Researcher: The target is a bacterial HPr family phosphocarrier protein.

Target sequence: MPAPPKILTQSVTVTNEKGLHARTAAQIVAEVQRFPEAVLYVERDGYKVDGRSVLGLLTLSATQGTKLTLHISGKEAPALLAALTALFASGFLSAAPE

Starting minibinder: MSEEEEERLFRRLDRRQNEAVPELLEIDDDPDPESAFVYLLKAAYEVAGSKEILRRYVARYRRSLPPGKPDQERAIEILERIVEELD

Structure prediction before any mutation:
């Protein structure tokens, strides 16, 4: 019997001064779009939104200091988790510094 | 419209909004949150063609929201207001 798909969970913190806004939400969606074999949901305090929805991400109202939980599944979940962890850790400075 | 057809339409609204991602990535002066909502809901409205569909689309966020979350509640209230104000 095949094992159920695993959901990776990871806590991240919004560290940039403006918080999660139009450009930073777009940066998240752009990362998810790089990994078609991954599915992302982002949670704040029991409220989950689709990580492929810019509008949904904005409804999180995540300001500087807000902690979010990433829920990632699919074949490419580890790669997307690594990319998103780096993005949050950088404070959304740049999707591609080079 | 069946529930299944409606869900497919909502996914099209999300995809239409995501077509703005390349433009949003280029913004140096990020708009205030309400201006971003207006921009995104106008894009969704182009596909929805109906305020009734757009109201149902936004209602998904309200249905998902647990009680006692004033920041997210405020964001959803802004979306609901904008839907009524669209031309």

Modeller: Every structure and binding outcome here is a prediction from a modelled interface, not a measurement.

Researcher: What do F37Y and L65F do to the binder?

Modeller: The pair is predicted to impair binding. In helix 2, Y37 keeps phenylalanine's contacts with target L55 and L58 and adds a hydrogen bond to the L58 backbone. In the loop, F65 only grazes target Y47, where leucine rested firmly. That loosening may outweigh the new bond, but neither substitution is isolated.

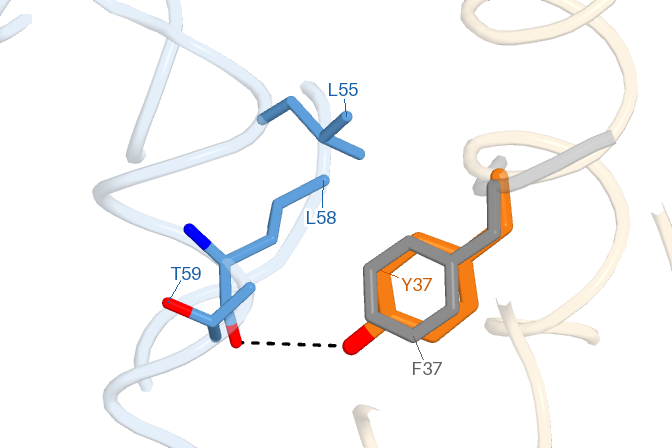
Binder F37Y beside target L55, L58 and T59, with the old side chain gray, the new one orange and target residues blue. Throughout, dashed lines are the polar contacts of just the one model drawn; a bond that most other predictions lack is treated as absent in the text.

Researcher: And L40F with L41F, both in helix 2?

Modeller: This variant underperforms in silico. F40 keeps target V54 but trades L55 for L58, while F41 presses on L55, which leucine only brushed. The chemistry stays hydrophobic, so the rings' shape may be the problem.

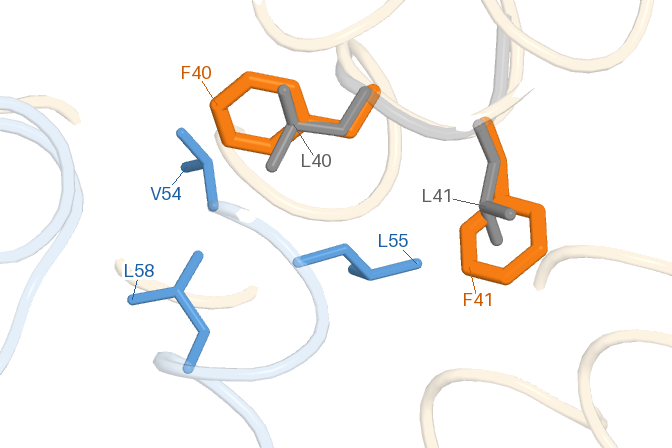
Binder L40F and L41F with target V54, L55 and L58.

Researcher: What about P31V and Y61L?

Modeller: The prediction is essentially unchanged. Loop position 31 has no steady target contact either way. In helix 3, leucine gives up tyrosine's hydrogen bond to target S53 and its contact with G56, suggesting both are dispensable.

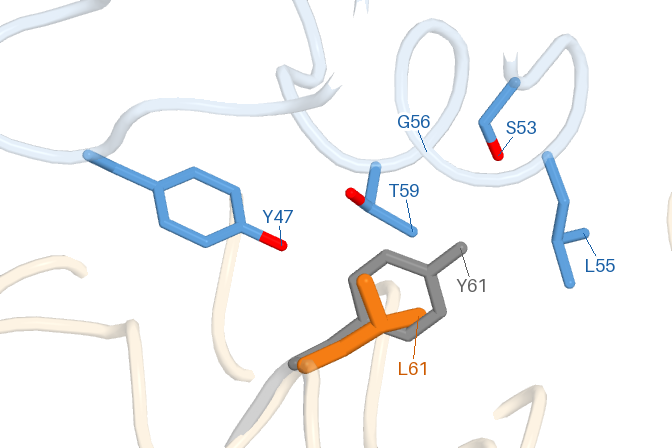
Binder Y61L near target Y47, S53 and G56.

Researcher: How do D14P and L40V fare?

Modeller: They come out far behind in the prediction. P14 removes a negative charge near target D50 and touches S53, but proline may distort helix 1, and binder Q17 loses target L55. V40 still reaches target V54 and L55, though its β-branched shape suits helices less than leucine does.

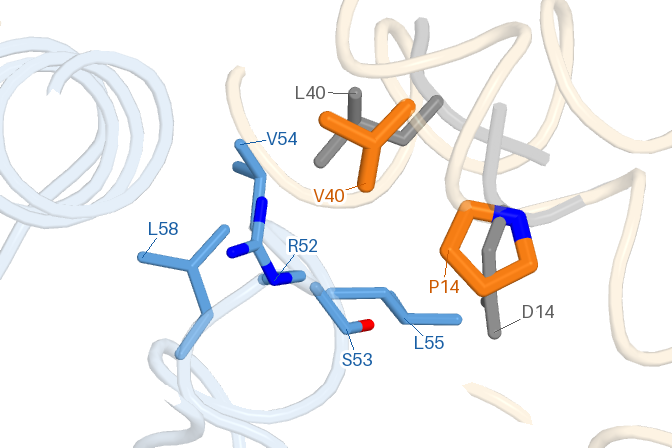
Binder L40V and D14P with target S53, V54 and L55.

Researcher: What happens with F37L and Q72G?

Modeller: They are computed to be unfavorable. L37 holds target L58 but lets go of L55. In helix 4, glutamine lay against target R44, Y47 and L60, whereas glycine hardly reaches T59. Either loss of coverage could be responsible.

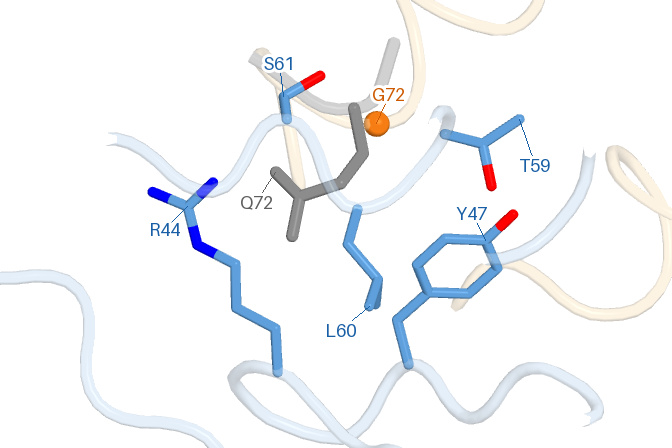
Binder Q72G with target R44, Y47 and L60.

Researcher: And L40I with Q72K?

Modeller: That is predicted to be severely damaging. I40 retains target V54 and L55, though it too is β-branched. K72 gains a salt bridge to target D45, but loses L60 and brings positive charge close to R44. Binder Y57 also slips off target L55.

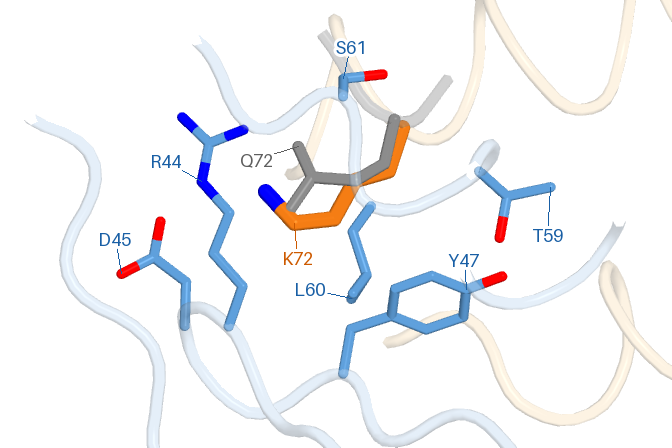
Binder Q72K with target R44, D45, Y47 and L60.

Researcher: What do P33R and Y61F give?

Modeller: They are predicted to improve binding, and this variant becomes the running best. In helix 2, arginine hydrogen-bonds to target S61, where proline had no steady contact. F61 drops the bond to target S53 but keeps G56 and adds L55, which binder L41 now also engages. The polar link and the hydrophobic contacts could both contribute.

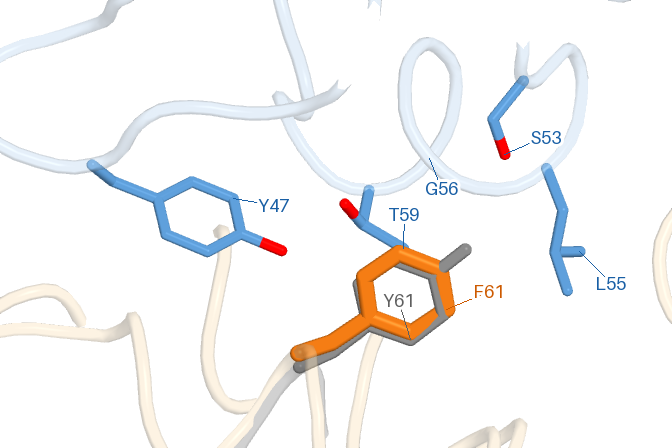
Binder Y61F with target S53, L55 and G56.

Researcher: Building on that, what about Q72R and I76V?

Modeller: They are predicted to be tolerated, without gain, so the running best stands. Arginine keeps glutamine's contacts with target R44, Y47 and L60 and hydrogen-bonds to the R44 backbone, perhaps offsetting the like charges. Positive charge alone therefore seems not to explain the lysine variant. Position 76, also in helix 4, only skims target Y47 either way.

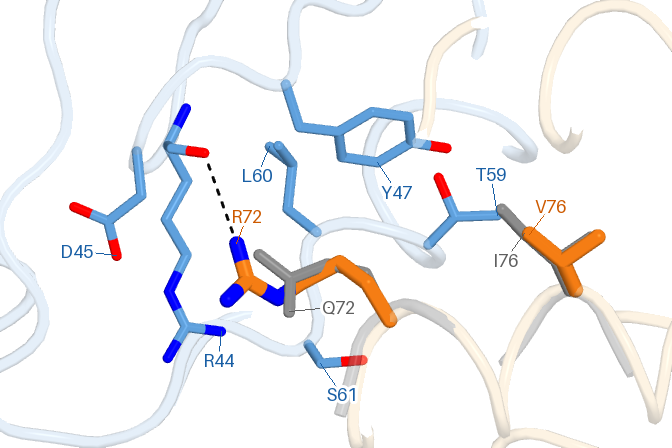
Binder Q72R and I76V with target R44, Y47 and L60.

Researcher: How about I27M and F37S?

Modeller: The variant comes out behind in the prediction. M27, in helix 1, forms a backbone hydrogen bond with target R23, which isoleucine scarcely met. Small, polar S37 largely abandons target L55 and L58, and uncovering those leucines is the likelier cost.

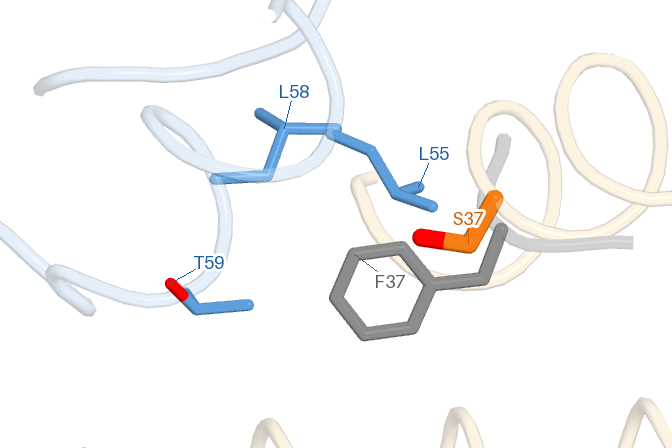
Binder F37S with target L55, L58 and T59.

Researcher: What comes of L41A with L65R?

Modeller: Predicted binding is strongly impaired. Alanine loses leucine's contact with target L55. R65 still lies against target Y47, but puts a flexible, charged chain where a compact hydrophobic one sat. Their shares can't be separated.

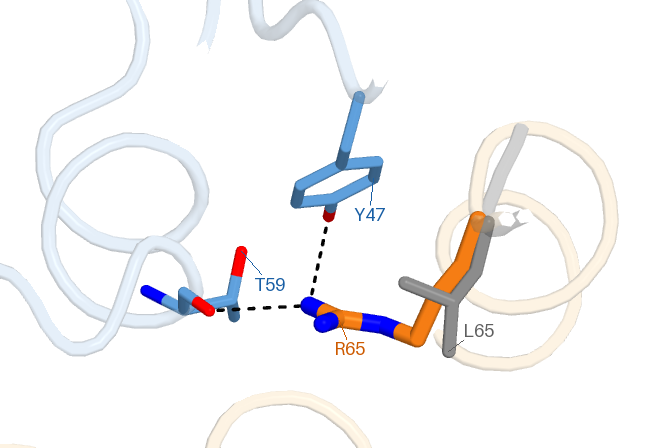
Binder L65R with target Y47 and T59.

Researcher: And K69R with D71E?

Modeller: These are computed to be about neutral, and are not kept. Both conserve charge. Loop residue R69 stays against target D45 and adds a hydrogen bond to its backbone. In helix 4, E71 preserves aspartate's salt bridge to target R44 and backbone hydrogen bond to S61.

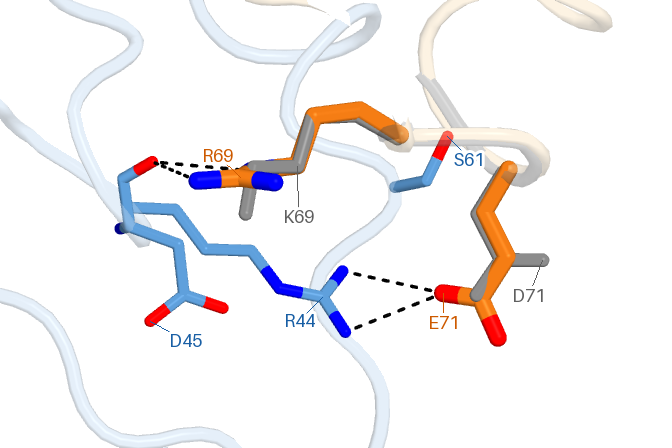
Binder D71E and K69R with target R44, D45 and S61.

Researcher: What if F37L is paired with I76L?

Modeller: It underperforms badly in silico. L37 again keeps target L58 and loses L55. L76 settles against target T59 instead of skimming Y47, while binder D14 loses its hold on target S53. The recurring pattern suggests that position 37 needs to span both leucines.

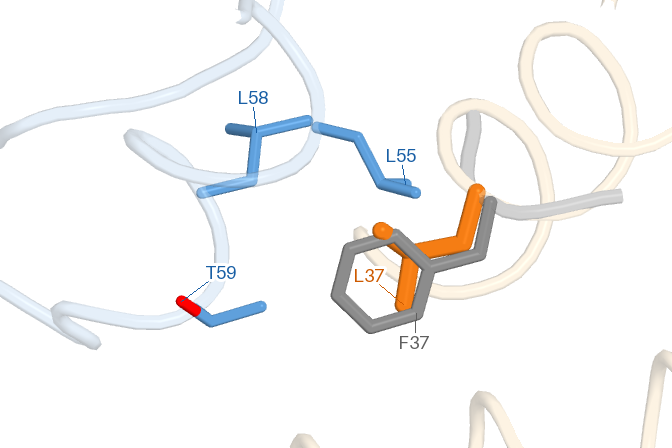
Binder F37L with target L55, L58 and T59.

Researcher: What about Q17R and F61L?

Modeller: Together they are computed to be highly unfavorable. In helix 1, arginine leaves target L55 to hydrogen-bond with S53, while binder D14 loses its bond to S53 and binder N18 its bond to the target R52 backbone. L61 gives up close contact with target L55 and G56. Since leucine was tolerated there earlier, R17 is the stronger suspect.

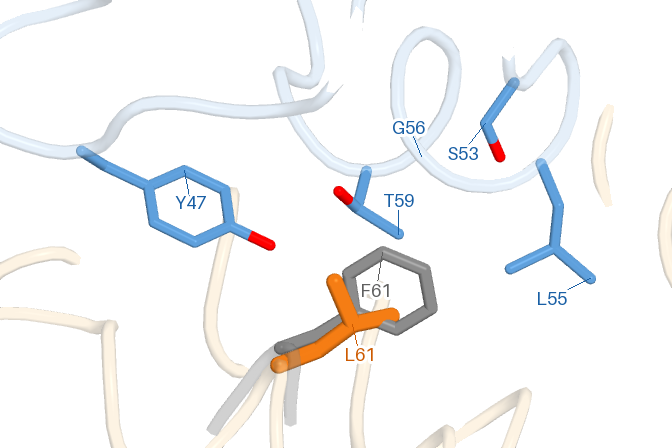
Binder F61L with target S53, L55 and G56.

Researcher: And D30E with F61Y?

Modeller: The prediction barely moves, and the running best stays. Loop residue E30 keeps aspartate's contact with target H21 and hydrogen bond to the R23 backbone. Y61 regains target S53 and gives up L55, apparently an even trade.

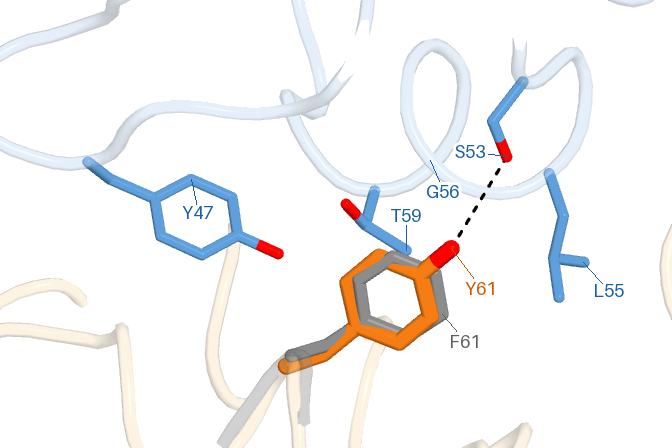
Binder F61Y near target S53, L55 and G56.

Researcher: How does F61L fare alongside K69V?

Modeller: It finishes level in silico and is not carried forward. L61 loosens from target L55 and G56, and V69 all but leaves target D45, though binder F37 and I76 gain contact with target T59. Neither the ring at 61 nor the charge at 69 looks essential, which adds to the suspicion on R17.

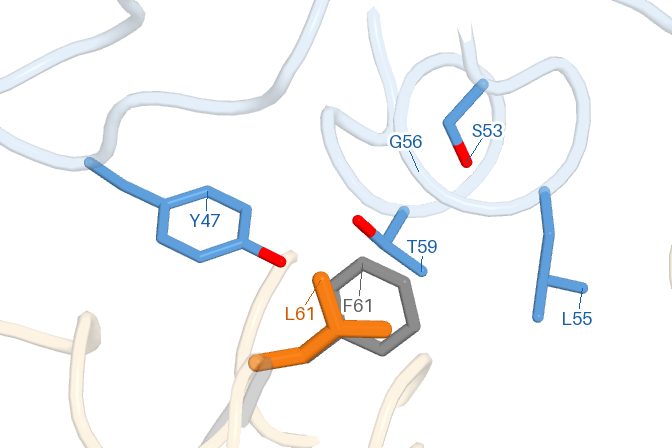
Binder F61L with target Y47, G56 and T59.

Researcher: What do Q17M and F61T do?

Modeller: This variant outperforms in silico and becomes the running best. Methionine keeps glutamine's contact with target L55, offering it a nonpolar partner. T61 leaves target L55 and G56 and merely brushes Y47. Helix 1 contacts also shift: binder N18 gains target V29 and V54, with a hydrogen bond to the V54 backbone, while binder L24 and L25 leave target A26. Either substitution could drive this.

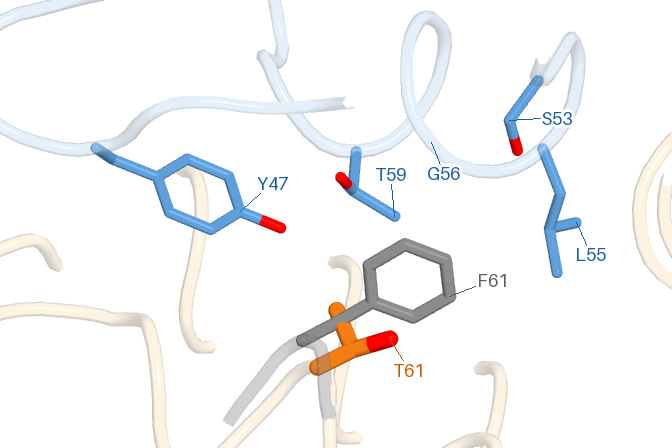
Binder F61T with target Y47, L55 and G56.

Researcher: From there, what about L41Y and L65S?

Modeller: They are predicted to impair binding sharply. Y41 leans on target L55, which leucine now only grazes, but S65 almost loses target Y47, and binder N18 loses its side-on contacts with target V29 and V54. A bulky ring may disturb the fit, or serine may leave Y47 uncovered.

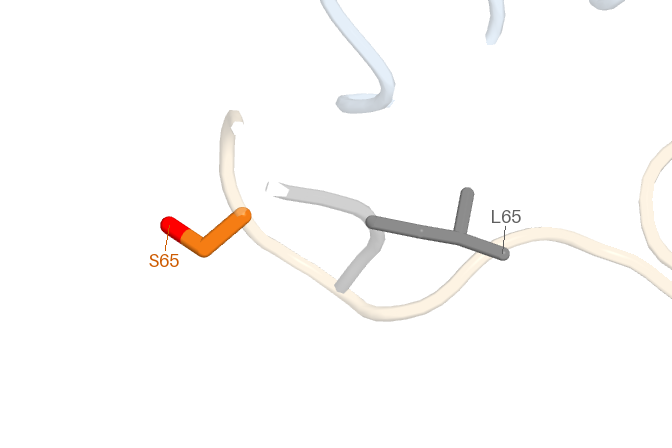
Binder L65S, with the old binder laid onto the new pose and no target residue close enough to draw.

Researcher: Which design is best overall?

Modeller: The one carrying Q17M, P33R and Y61T relative to the start. It comes out far ahead of the starting design in the prediction, with a confidently modelled interface.

Final sequence: MSEEEEERLFRRLDRRMNEAVPELLEIDDDPDRESAFVYLLKAAYEVAGSKEILRRYVARTRRSLPPGKPDQERAIEILERIVEELD

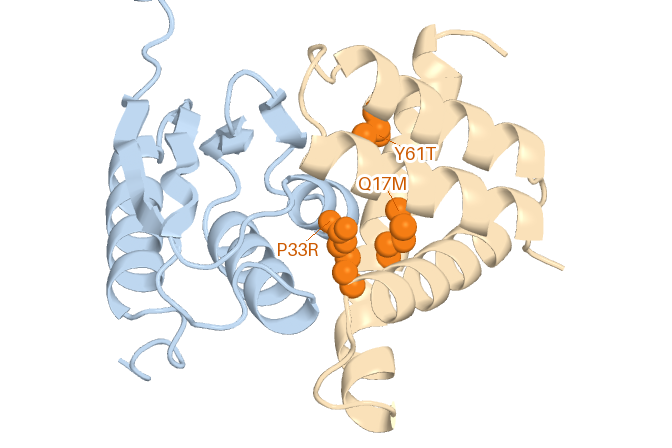
The whole final complex, with the target pale blue, the binder pale orange and side chains that differ from the start as orange spheres.

Researcher: So what does this target want from a binder?

Modeller: The predictions favor close hydrophobic cover of target L55, supplied by binder M17, F37, L40, Y57 and L79, with F37 also spanning target L58. Binder L65 and P66 cover target Y47, and glutamine or arginine at 72 reaches both Y47 and L60.

Around these, the favored design has polar anchors: an acid at binder 71 for target R44, binder R33 for target S61, binder D14 for target S53, and binder N18 for the backbone of target R52 and V54. Binder position 61 accepts aromatic, aliphatic or small polar residues, and 69 appears flexible too.

Substitutions always came in pairs, so individual blame is an inference. Still, every variant replacing binder F37, L40, L41 or L65 fell behind, even when the change was conservative. The predictions also argue against proline at 14, arginine at 17, and glycine or lysine at 72, and against giving up hydrophobic fit for an extra hydrogen bond or salt bridge.